The binder covers a largely hydrophobic surface on a ParB/Sulfiredoxin domain-containing protein from Sulfolobaceae. A target helix runs through the middle of this site, presenting tryptophan, methionine, leucine and isoleucine side chains among positively charged ones. A leucine-rich loop lies to one side, and further loops extend the site near the start of the helix.

Target sequence: MNISLEWVSTKDLLPHEDIIPSIVEENVLNIKKKQKIVPIIVDTNTNLILDGHHRYYAFIKLGIRKIPVYYVDYRSSNIIVNTWYRLIYPPLLLSLNVNGEYCVTDKGTKILCDNSLYKLYWRQNMLEQILIKNGYKIIKNFKEGLYIPPLEKEYVISIALKGLRFPPKSTRHEYKFYIAKEEIGINEY

Starting design, a minibinder of 63 residues: MTLKEFLQLLAKTYDKKSVKAFVKSTISLTKEEKKEFKEILKEAHKEKPPKDEFSFKYFLKEI

Here is the predicted structure of the unmutated complex.
């Protein structure tokens, strides 16, 4: 697996997820203190950001033009796009809309549907936010709870190219190869 | 929880515009449930309405 480190202008990168503001602020503070980050992971063909959205937005917020990037080939079979089950405590036990091509399900029961998978991801995110604000606990896991149909790489690319963004933490990329985790200096280009 | 309880929870959490937008776009309501929702929203927002909003930045855009 060839992985190249490049310093890339933030304006040339293509995000696919929205951010959580408090996590961006944590990244801003850490970057100011350490003057180092772990490089973000980007598709060499499209400049799509695969992992590192909060570091990316922290650089923008700090006015730092160049960010260190590990380029990978997103279309490689050695990169897997996963989804999460979401276990809700206390249980919701309620269907909101059962009409649509794509559905969030719980043990096979349709909970929330839409004809657009992109909109369905946002509807689930909005539902999560409502529940969290009202004392519910939501646990992302690999086996039980609400299940949303997974995203495909070409769909993620197409949505991002339209200037749209998925909710934060919508994709979980698995790399079947080693990517260095060492921090590097932000001025070493 | 029941649908009524969910609508009450939503109405007490977010501003009127956000609540209406979420319900209109996300929940299938019968005619009777729409009437009930209007009363729930009126009661929750009659004195000190919640100030919190949903961000619809990426949801309401055309694909």
């Amino acid at each position: 697996m060839n992985i190249s480190l490049e310093w890339v202008s933030t304006k040339d990168l293509l995000p696919h997820e929205d951010i959580i503001p408090s996590i961006v602020e944590e990244n801003v503070l850490n970057i100011k203190k350490k003057q180092k980050i772990v490089p973000i992971i980007v598709d060499t063909n499209t400049n799509l950001i695969l992992d590192g959205h909060h570091r990316y937005y922290a650089f923008i917020k700090l006015g730092i033009r160049k960010i260190p990037v590990y380029y990978v080939d997103y279309r490689s079979s050695n990169i897997i796009v996963n989804t999460w089950y979401r276990l809700i405590y206390p249980p919701l036990l309620l269907s909101l809309n059962v009409n649509g091509e794509y559905c969030v399900t719980d043990k096979g029961t349709k909970i929330l549907c839409d004809n657009s998978l992109y909109k369905l991801y946002w509807r689930q995110n909005m539902l999560e936010q409502i529940l969290i604000k009202n004392g519910y606990k939501i646990i992302k896991n690999f086996k039980e709870g609400l299940y949303i149909p997974p995203l495909e790489k070409e769909y993620v690319i197409s949505i991002a190219l339209k200037g749209l963004r998925f909710p934060p933490k919508s994709t979980r990329h698995e790399y079947k190869f080693y990517i260095a985790k060492e921090e590097i200096g932000i001025n070493e280009y | 929880m029941t649908l009524k309880e969910f609508l009450q929870l939503l109405a007490k959490t977010y501003d009127k515009k956000s609540v209406k937008a979420f319900v209109k776009s996300t929940i299938s309501l019968t005619k009777e449930e729409k009437k009930e929702f209007k009363e729930i929203l009126k009661e929750a927002h009659k004195e000190k309405p919640p100030k919190d909003e949903f961000s619809f930045k990426y949801f309401l855009k055309e694909i």

The binder's first two helices meet the target helix along the stretch from R123 to N134, while binder residues M1 and S28 form backbone hydrogen bonds with the target's L92 and L96, respectively. The binder's C-terminal loop reaches across to target residues Y118, W122 and L164. All structures here are predicted, and each mutation's effect comes from comparing computed interfaces, with nothing measured.

## Design 1: M1V/T13H

The paired mutations M1V/T13H make the modelled interaction weaker than in the starting design. At the binder's N terminus, valine keeps the backbone hydrogen bond to target L92 but loses methionine's contact with target Y136. In the first helix, histidine preserves threonine's contact with target K133 and its hydrogen bond to N134. Valine's shorter reach is a plausible cause, although the two effects cannot be separated.

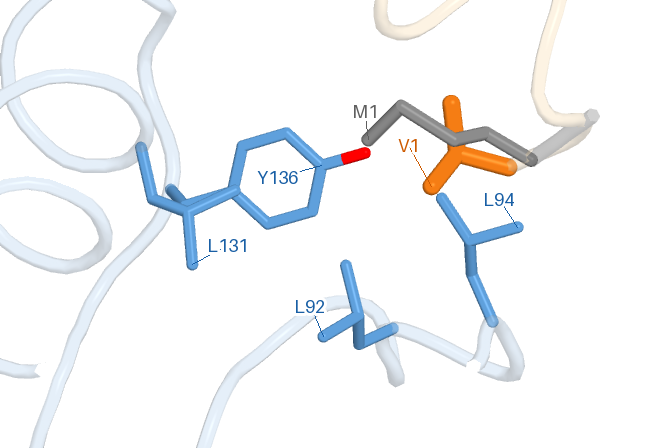
M1V, with the old side chain in gray, the new one in orange, and target residues L92, L94, L131 and Y136 in blue. Here and below, any dashes link polar atoms that lie close in one sampled model; the text goes by what most predictions agree on, which may be fewer bonds.

## Design 2: L10Y

With L10Y, the modelled interaction gets much weaker. L10, in the binder's first helix, rests against target I130, and with tyrosine there the binder can no longer be placed reliably. A larger ring with a polar tip probably fits this aliphatic contact poorly.

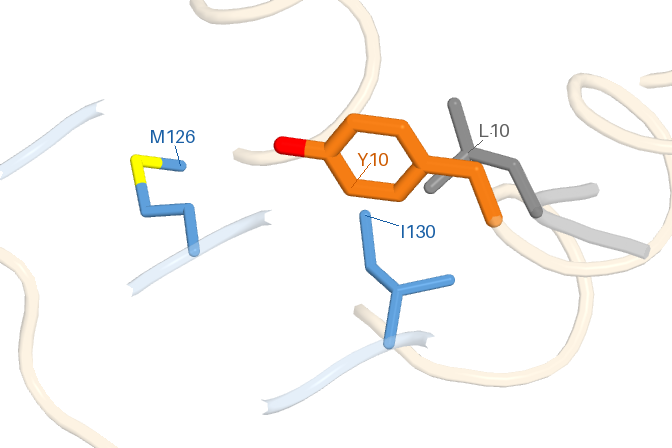
L10Y beside target residues M126 and I130.

## Design 3: M1W

Introducing M1W into the starting design greatly weakens the modelled interaction. The flexible methionine lies against target L92 and Y136, and a rigid indole may be hard to accommodate in its place. The variant's position on the target is too uncertain to assign contacts to the tryptophan.

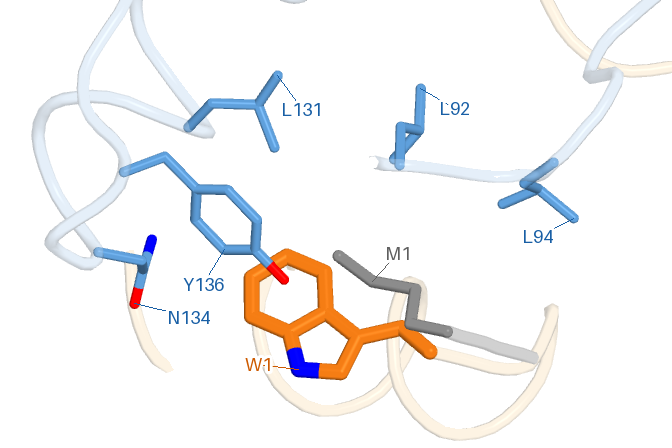
M1W laid onto the earlier design's pose, with target residues L92, L94, L131, N134 and Y136.

## Design 4: F22E

F22E leaves the modelled interaction far weaker. From the binder's second helix, F22 covers target M126 and I130, whereas the glutamate variant has no dependable predicted arrangement. The likely cost is twofold: a broad nonpolar contact disappears, and a charge faces side chains that cannot compensate it.

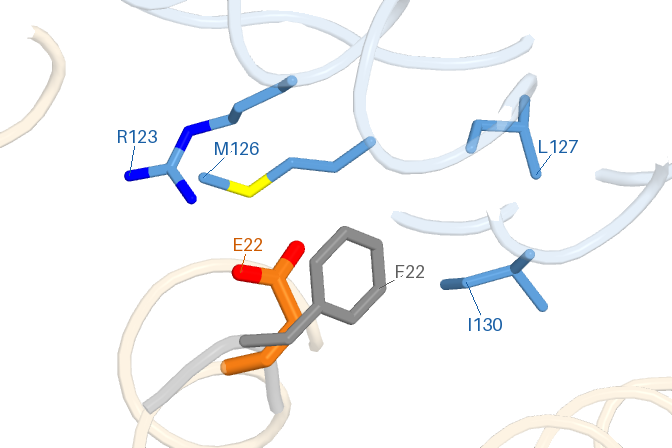
F22E with target residues R123, M126, L127 and I130.

## Design 5: F6H

The mutation F6H makes the modelled interaction much weaker. F6, in the first helix, bridges L94 and L96 of the target loop and L127 and I130 of the target helix. With histidine, the prediction settles on no convincing complex. Histidine is also aromatic, but is presumably too polar for this hydrophobic cluster and too small to fill it.

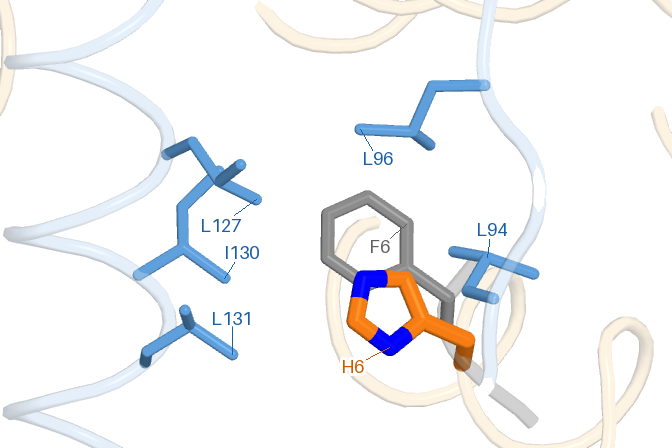
F6H among target residues L94, L96, L127, I130 and L131.

## Design 6: F59D

With F59D, the modelled interaction gets stronger, and this becomes the best design so far. F59, in the C-terminal loop, touches target K119, W122, R123 and M126, yet the aspartate makes no consistent contact at all. Elsewhere, binder K57 gains a salt bridge to target D18 and a contact with W122, and binder D52 settles against target K133. Binder Y58 loses its hydrogen bond to target Y118, and binder K61 leaves target L164. Removing the bulky ring may let the loop lie more favorably overall.

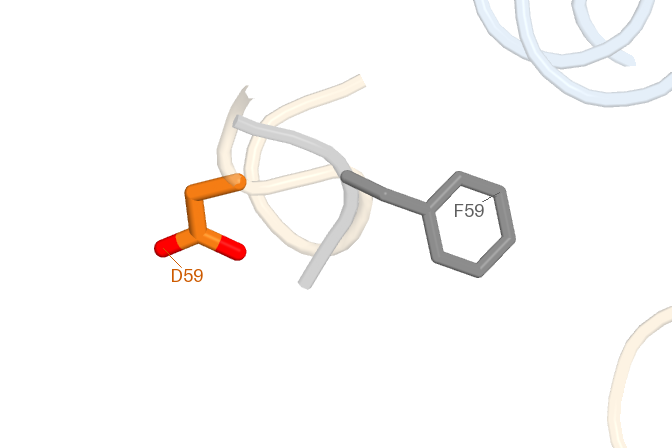
F59D, with the old binder laid onto the new pose and no target residue close enough to be drawn.

## Design 7: L10K

Adding L10K to the F59D design makes the modelled interaction far weaker. Leucine's contact with target I130 gives way to a complex too uncertain to interpret. Lysine brings a charge to a nonpolar spot, and together with L10Y this suggests a need for a hydrophobic side chain of moderate size.

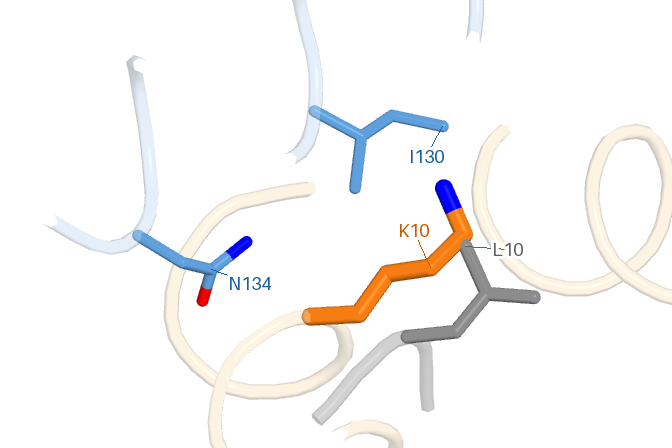
L10K beside target residues I130 and N134.

## Design 8: I27V/D59A

Together, I27V/D59A strengthen the modelled interaction, and both are carried forward. In the loop after the second helix, valine only grazes target L96, which isoleucine contacts more fully. Alanine, unlike aspartate, sits against target W122 and forms a backbone hydrogen bond with R123. Binder Y58 recovers its hydrogen bond to target Y118, while binder K57 gives up its new contacts and F56 leaves target M126. A small residue at position 59 may let the backbone approach the target helix, but neither mutation can be credited alone.

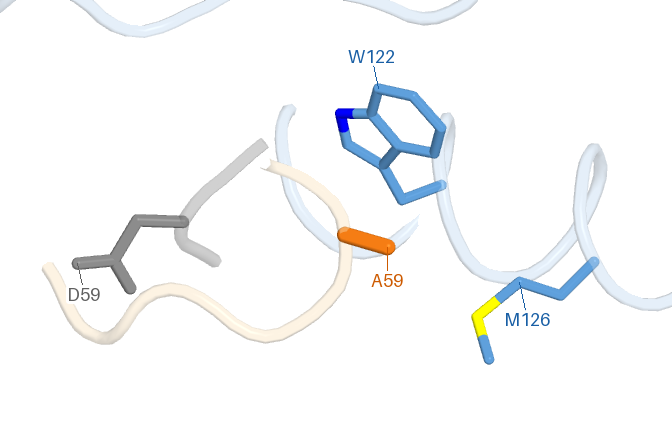
D59A, with the old binder laid onto the new pose, next to target residues W122 and M126.

## Design 9: T2N

T2N leaves the modelled interaction essentially unchanged and is not kept. Threonine and asparagine both just brush target L94, so this position near the N terminus seems peripheral. Binder I63 gains a contact with target Y118, while binder M1 no longer rests against target L92.

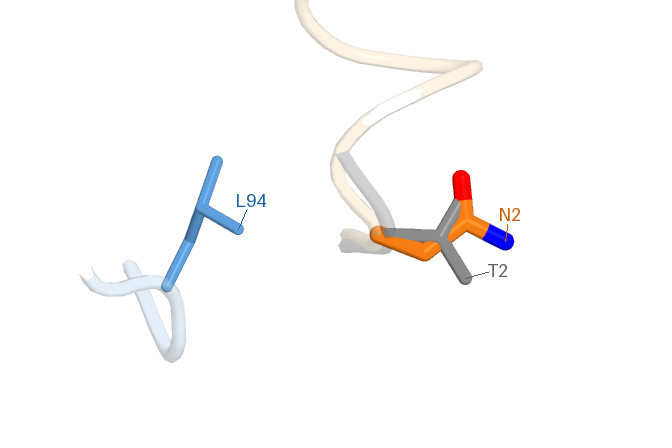
T2N near target residue L94.

## Design 10: F22N

After F22N, the modelled interaction is much weaker. In the best design so far, F22 lies against target M126, L127 and I130, and with asparagine no trustworthy placement emerges. Because asparagine is neutral, charge alone cannot explain both this result and F22E. Loss of the large hydrophobic ring is the likelier common cause.

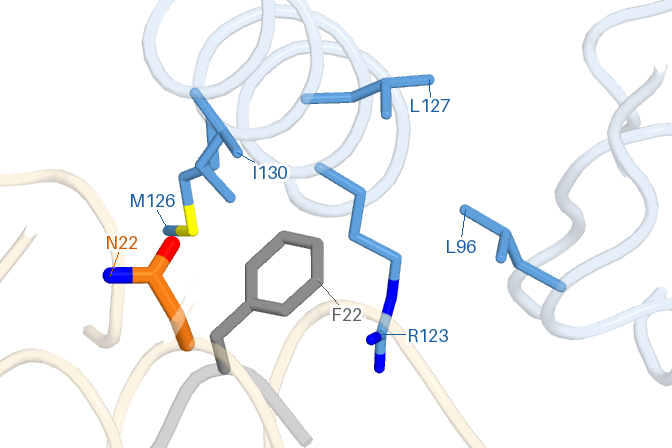
F22N with target residues L96, R123, M126, L127 and I130.

## Design 11: I63P

I63P makes the modelled interaction stronger and joins V27 and A59 in the best design so far. By this stage the C-terminal isoleucine has no persistent contact with the target, whereas proline rests against target Y118. Proline often pairs well with aromatic rings and also restricts the backbone, and either property could help seat the end of the chain.

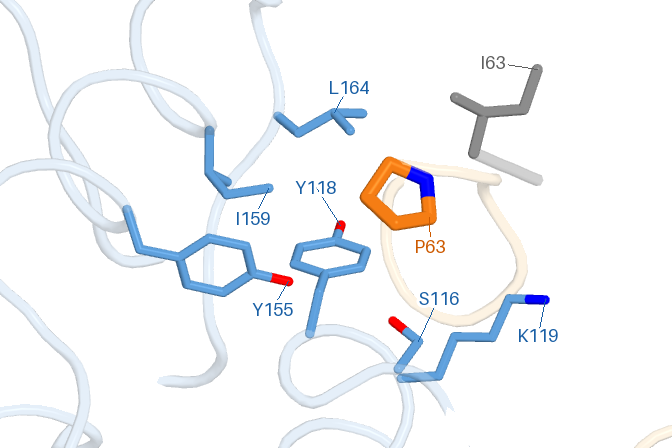
I63P with target residues including Y118, K119, I159 and L164.

## Design 12: L9E

With L9E, the modelled interaction becomes far weaker. L9, in the first helix, touches target N134. Glutamate keeps that contact, reaches target I130 and forms a salt bridge with K133. However, binder T13 loses its hydrogen bond to target N134, and binder M1 shifts toward target N134 and Y136, giving up its backbone pairing with L92. The new salt bridge apparently does not repay this disturbance or the cost of a charge beside a hydrophobic surface.

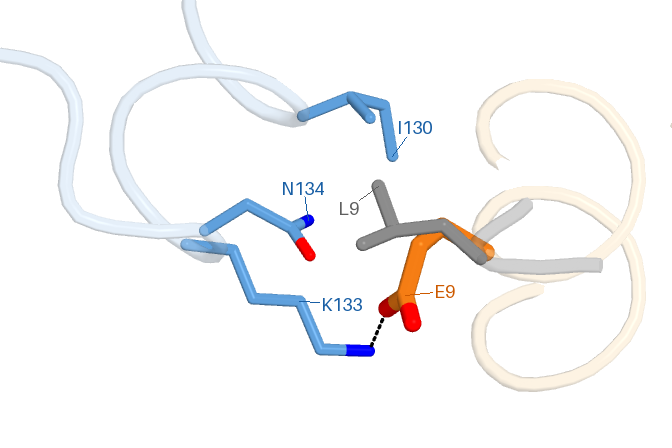
L9E, with the old binder laid onto the new pose, near target residues I130, K133 and N134.

## Design 13: M1W

M1W, now made in the design carrying V27, A59 and P63, again weakens the modelled interaction greatly. Tryptophan contacts target L92, L94, L127 and L131 but not Y136, and its backbone pairs with L93 and S95 instead of L92. Meanwhile, binder F6 loses target L94, binder F22 loses target I130, and binder S25 loses its hydrogen bond to target R123. The large ring seems to win its contacts at the expense of the central interface.

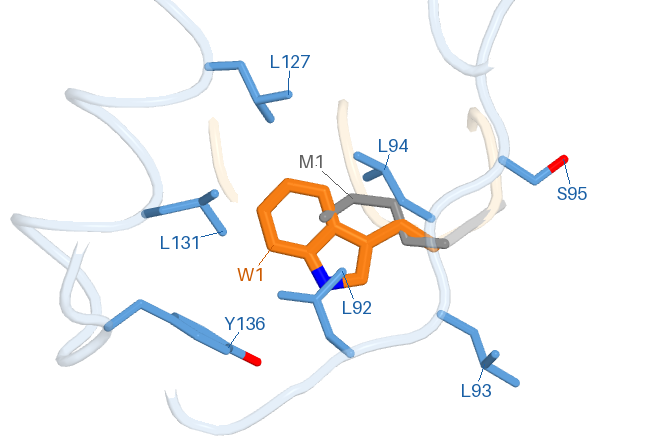
M1W, with the old binder laid onto the new pose, among target residues L92 to S95, L127, L131 and Y136.

## Design 14: F6W/Y14W

The pair F6W/Y14W gives a much weaker modelled interaction. W6 touches the same target residues as F6, while W14, just after the first helix, keeps target I130 and trades K133 for M126. The backbone hydrogen bonds from binder M1 and S28 to target L92 and L96 disappear, although binder T26 gains one with target N97. Extra bulk may push the binder out of register with the target loop, but either mutation could be responsible.

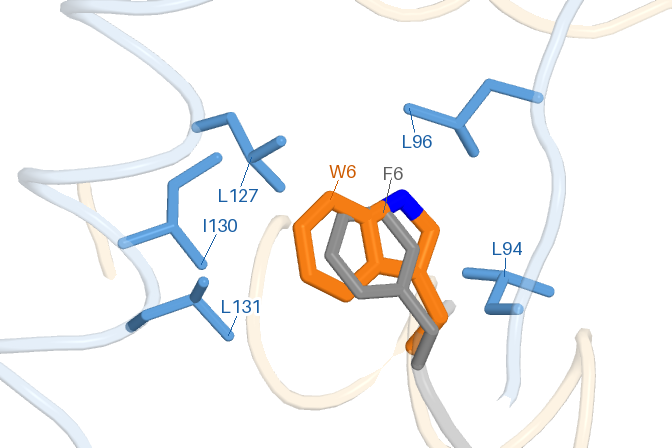
F6W among target residues L94, L96, L127, I130 and L131.

## Design 15: T13S

With T13S, the modelled interaction stays about the same, and threonine is retained. Serine preserves both the contact with target K133 and the hydrogen bond to N134, and binder P63 additionally touches target K119. Threonine's methyl group therefore appears dispensable.

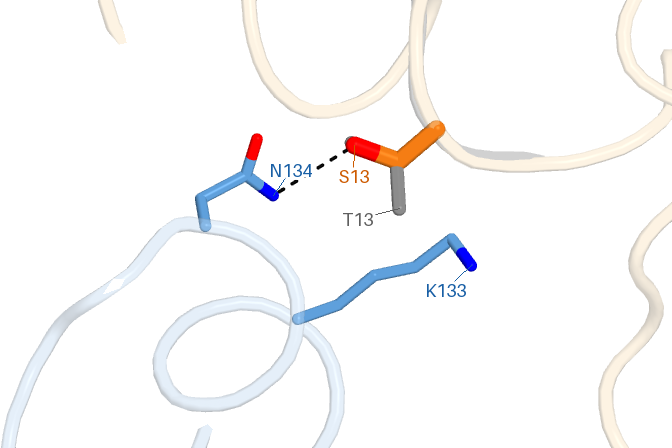
T13S beside target residues K133 and N134.

## Design 16: K61D

K61D makes the modelled interaction much weaker. In the C-terminal loop, K61 lies against target L164, which the shorter aspartate hardly reaches. Binder D52 also fits less closely against target K133, while binder F56 regains target M126. Losing lysine's long aliphatic chain or reversing its charge may matter, but these modest contact changes do not fully explain so large an effect.

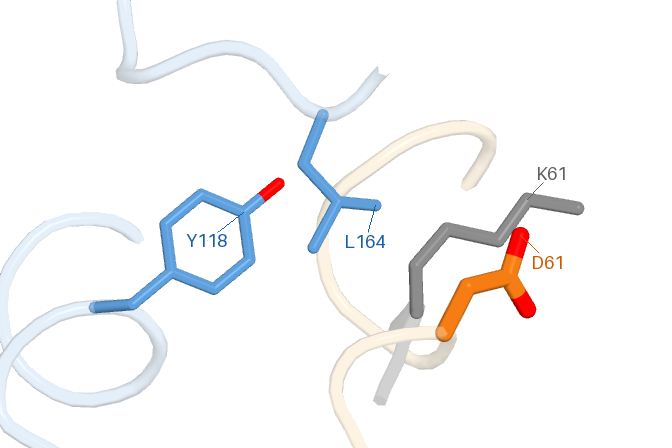
K61D near target residues Y118 and L164.

## The best design and what the target favors

Design 11 is the best overall. It differs from the start by I27V/F59A/I63P, its modelled interaction is far stronger, and its interface is predicted with confidence.

Final sequence: MTLKEFLQLLAKTYDKKSVKAFVKSTVSLTKEEKKEFKEILKEAHKEKPPKDEFSFKYALKEP

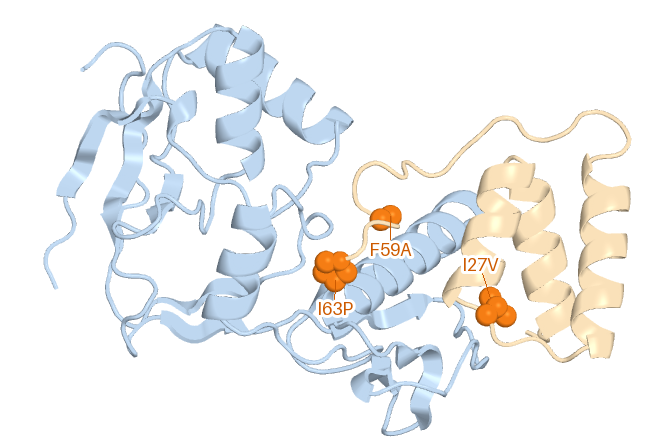
The whole final complex, with the target in pale blue, the binder in pale orange and the side chains that differ from the start as orange spheres.

The predictions favor a closely fitted hydrophobic center, with binder F6, L10 and F22 gathered around target I130 and F6 also reaching the leucine-rich loop. Phenylalanine at positions 6 and 22 and leucine at 9 and 10 fare better than the replacements tried. At the edge, the preferred arrangement keeps methionine at position 1 and the backbone pairing of binder M1 and S28 with target L92 and L96. Polar contacts surround this center: threonine or serine at position 13 hydrogen bonds to target N134, binder S25 does so to target R123, and binder D52 and E62 form salt bridges with target K133 and K119.

The C-terminal loop appears to offer the most room for change. With binder Y58 spanning target W122, L164 and R165, the predictions favor a small residue at position 59, lysine over aspartate at 61, and proline at 63 against target Y118. They argue against polar or charged side chains in the hydrophobic center, and against added bulk or new salt bridges that disturb the backbone pairing with the target loop.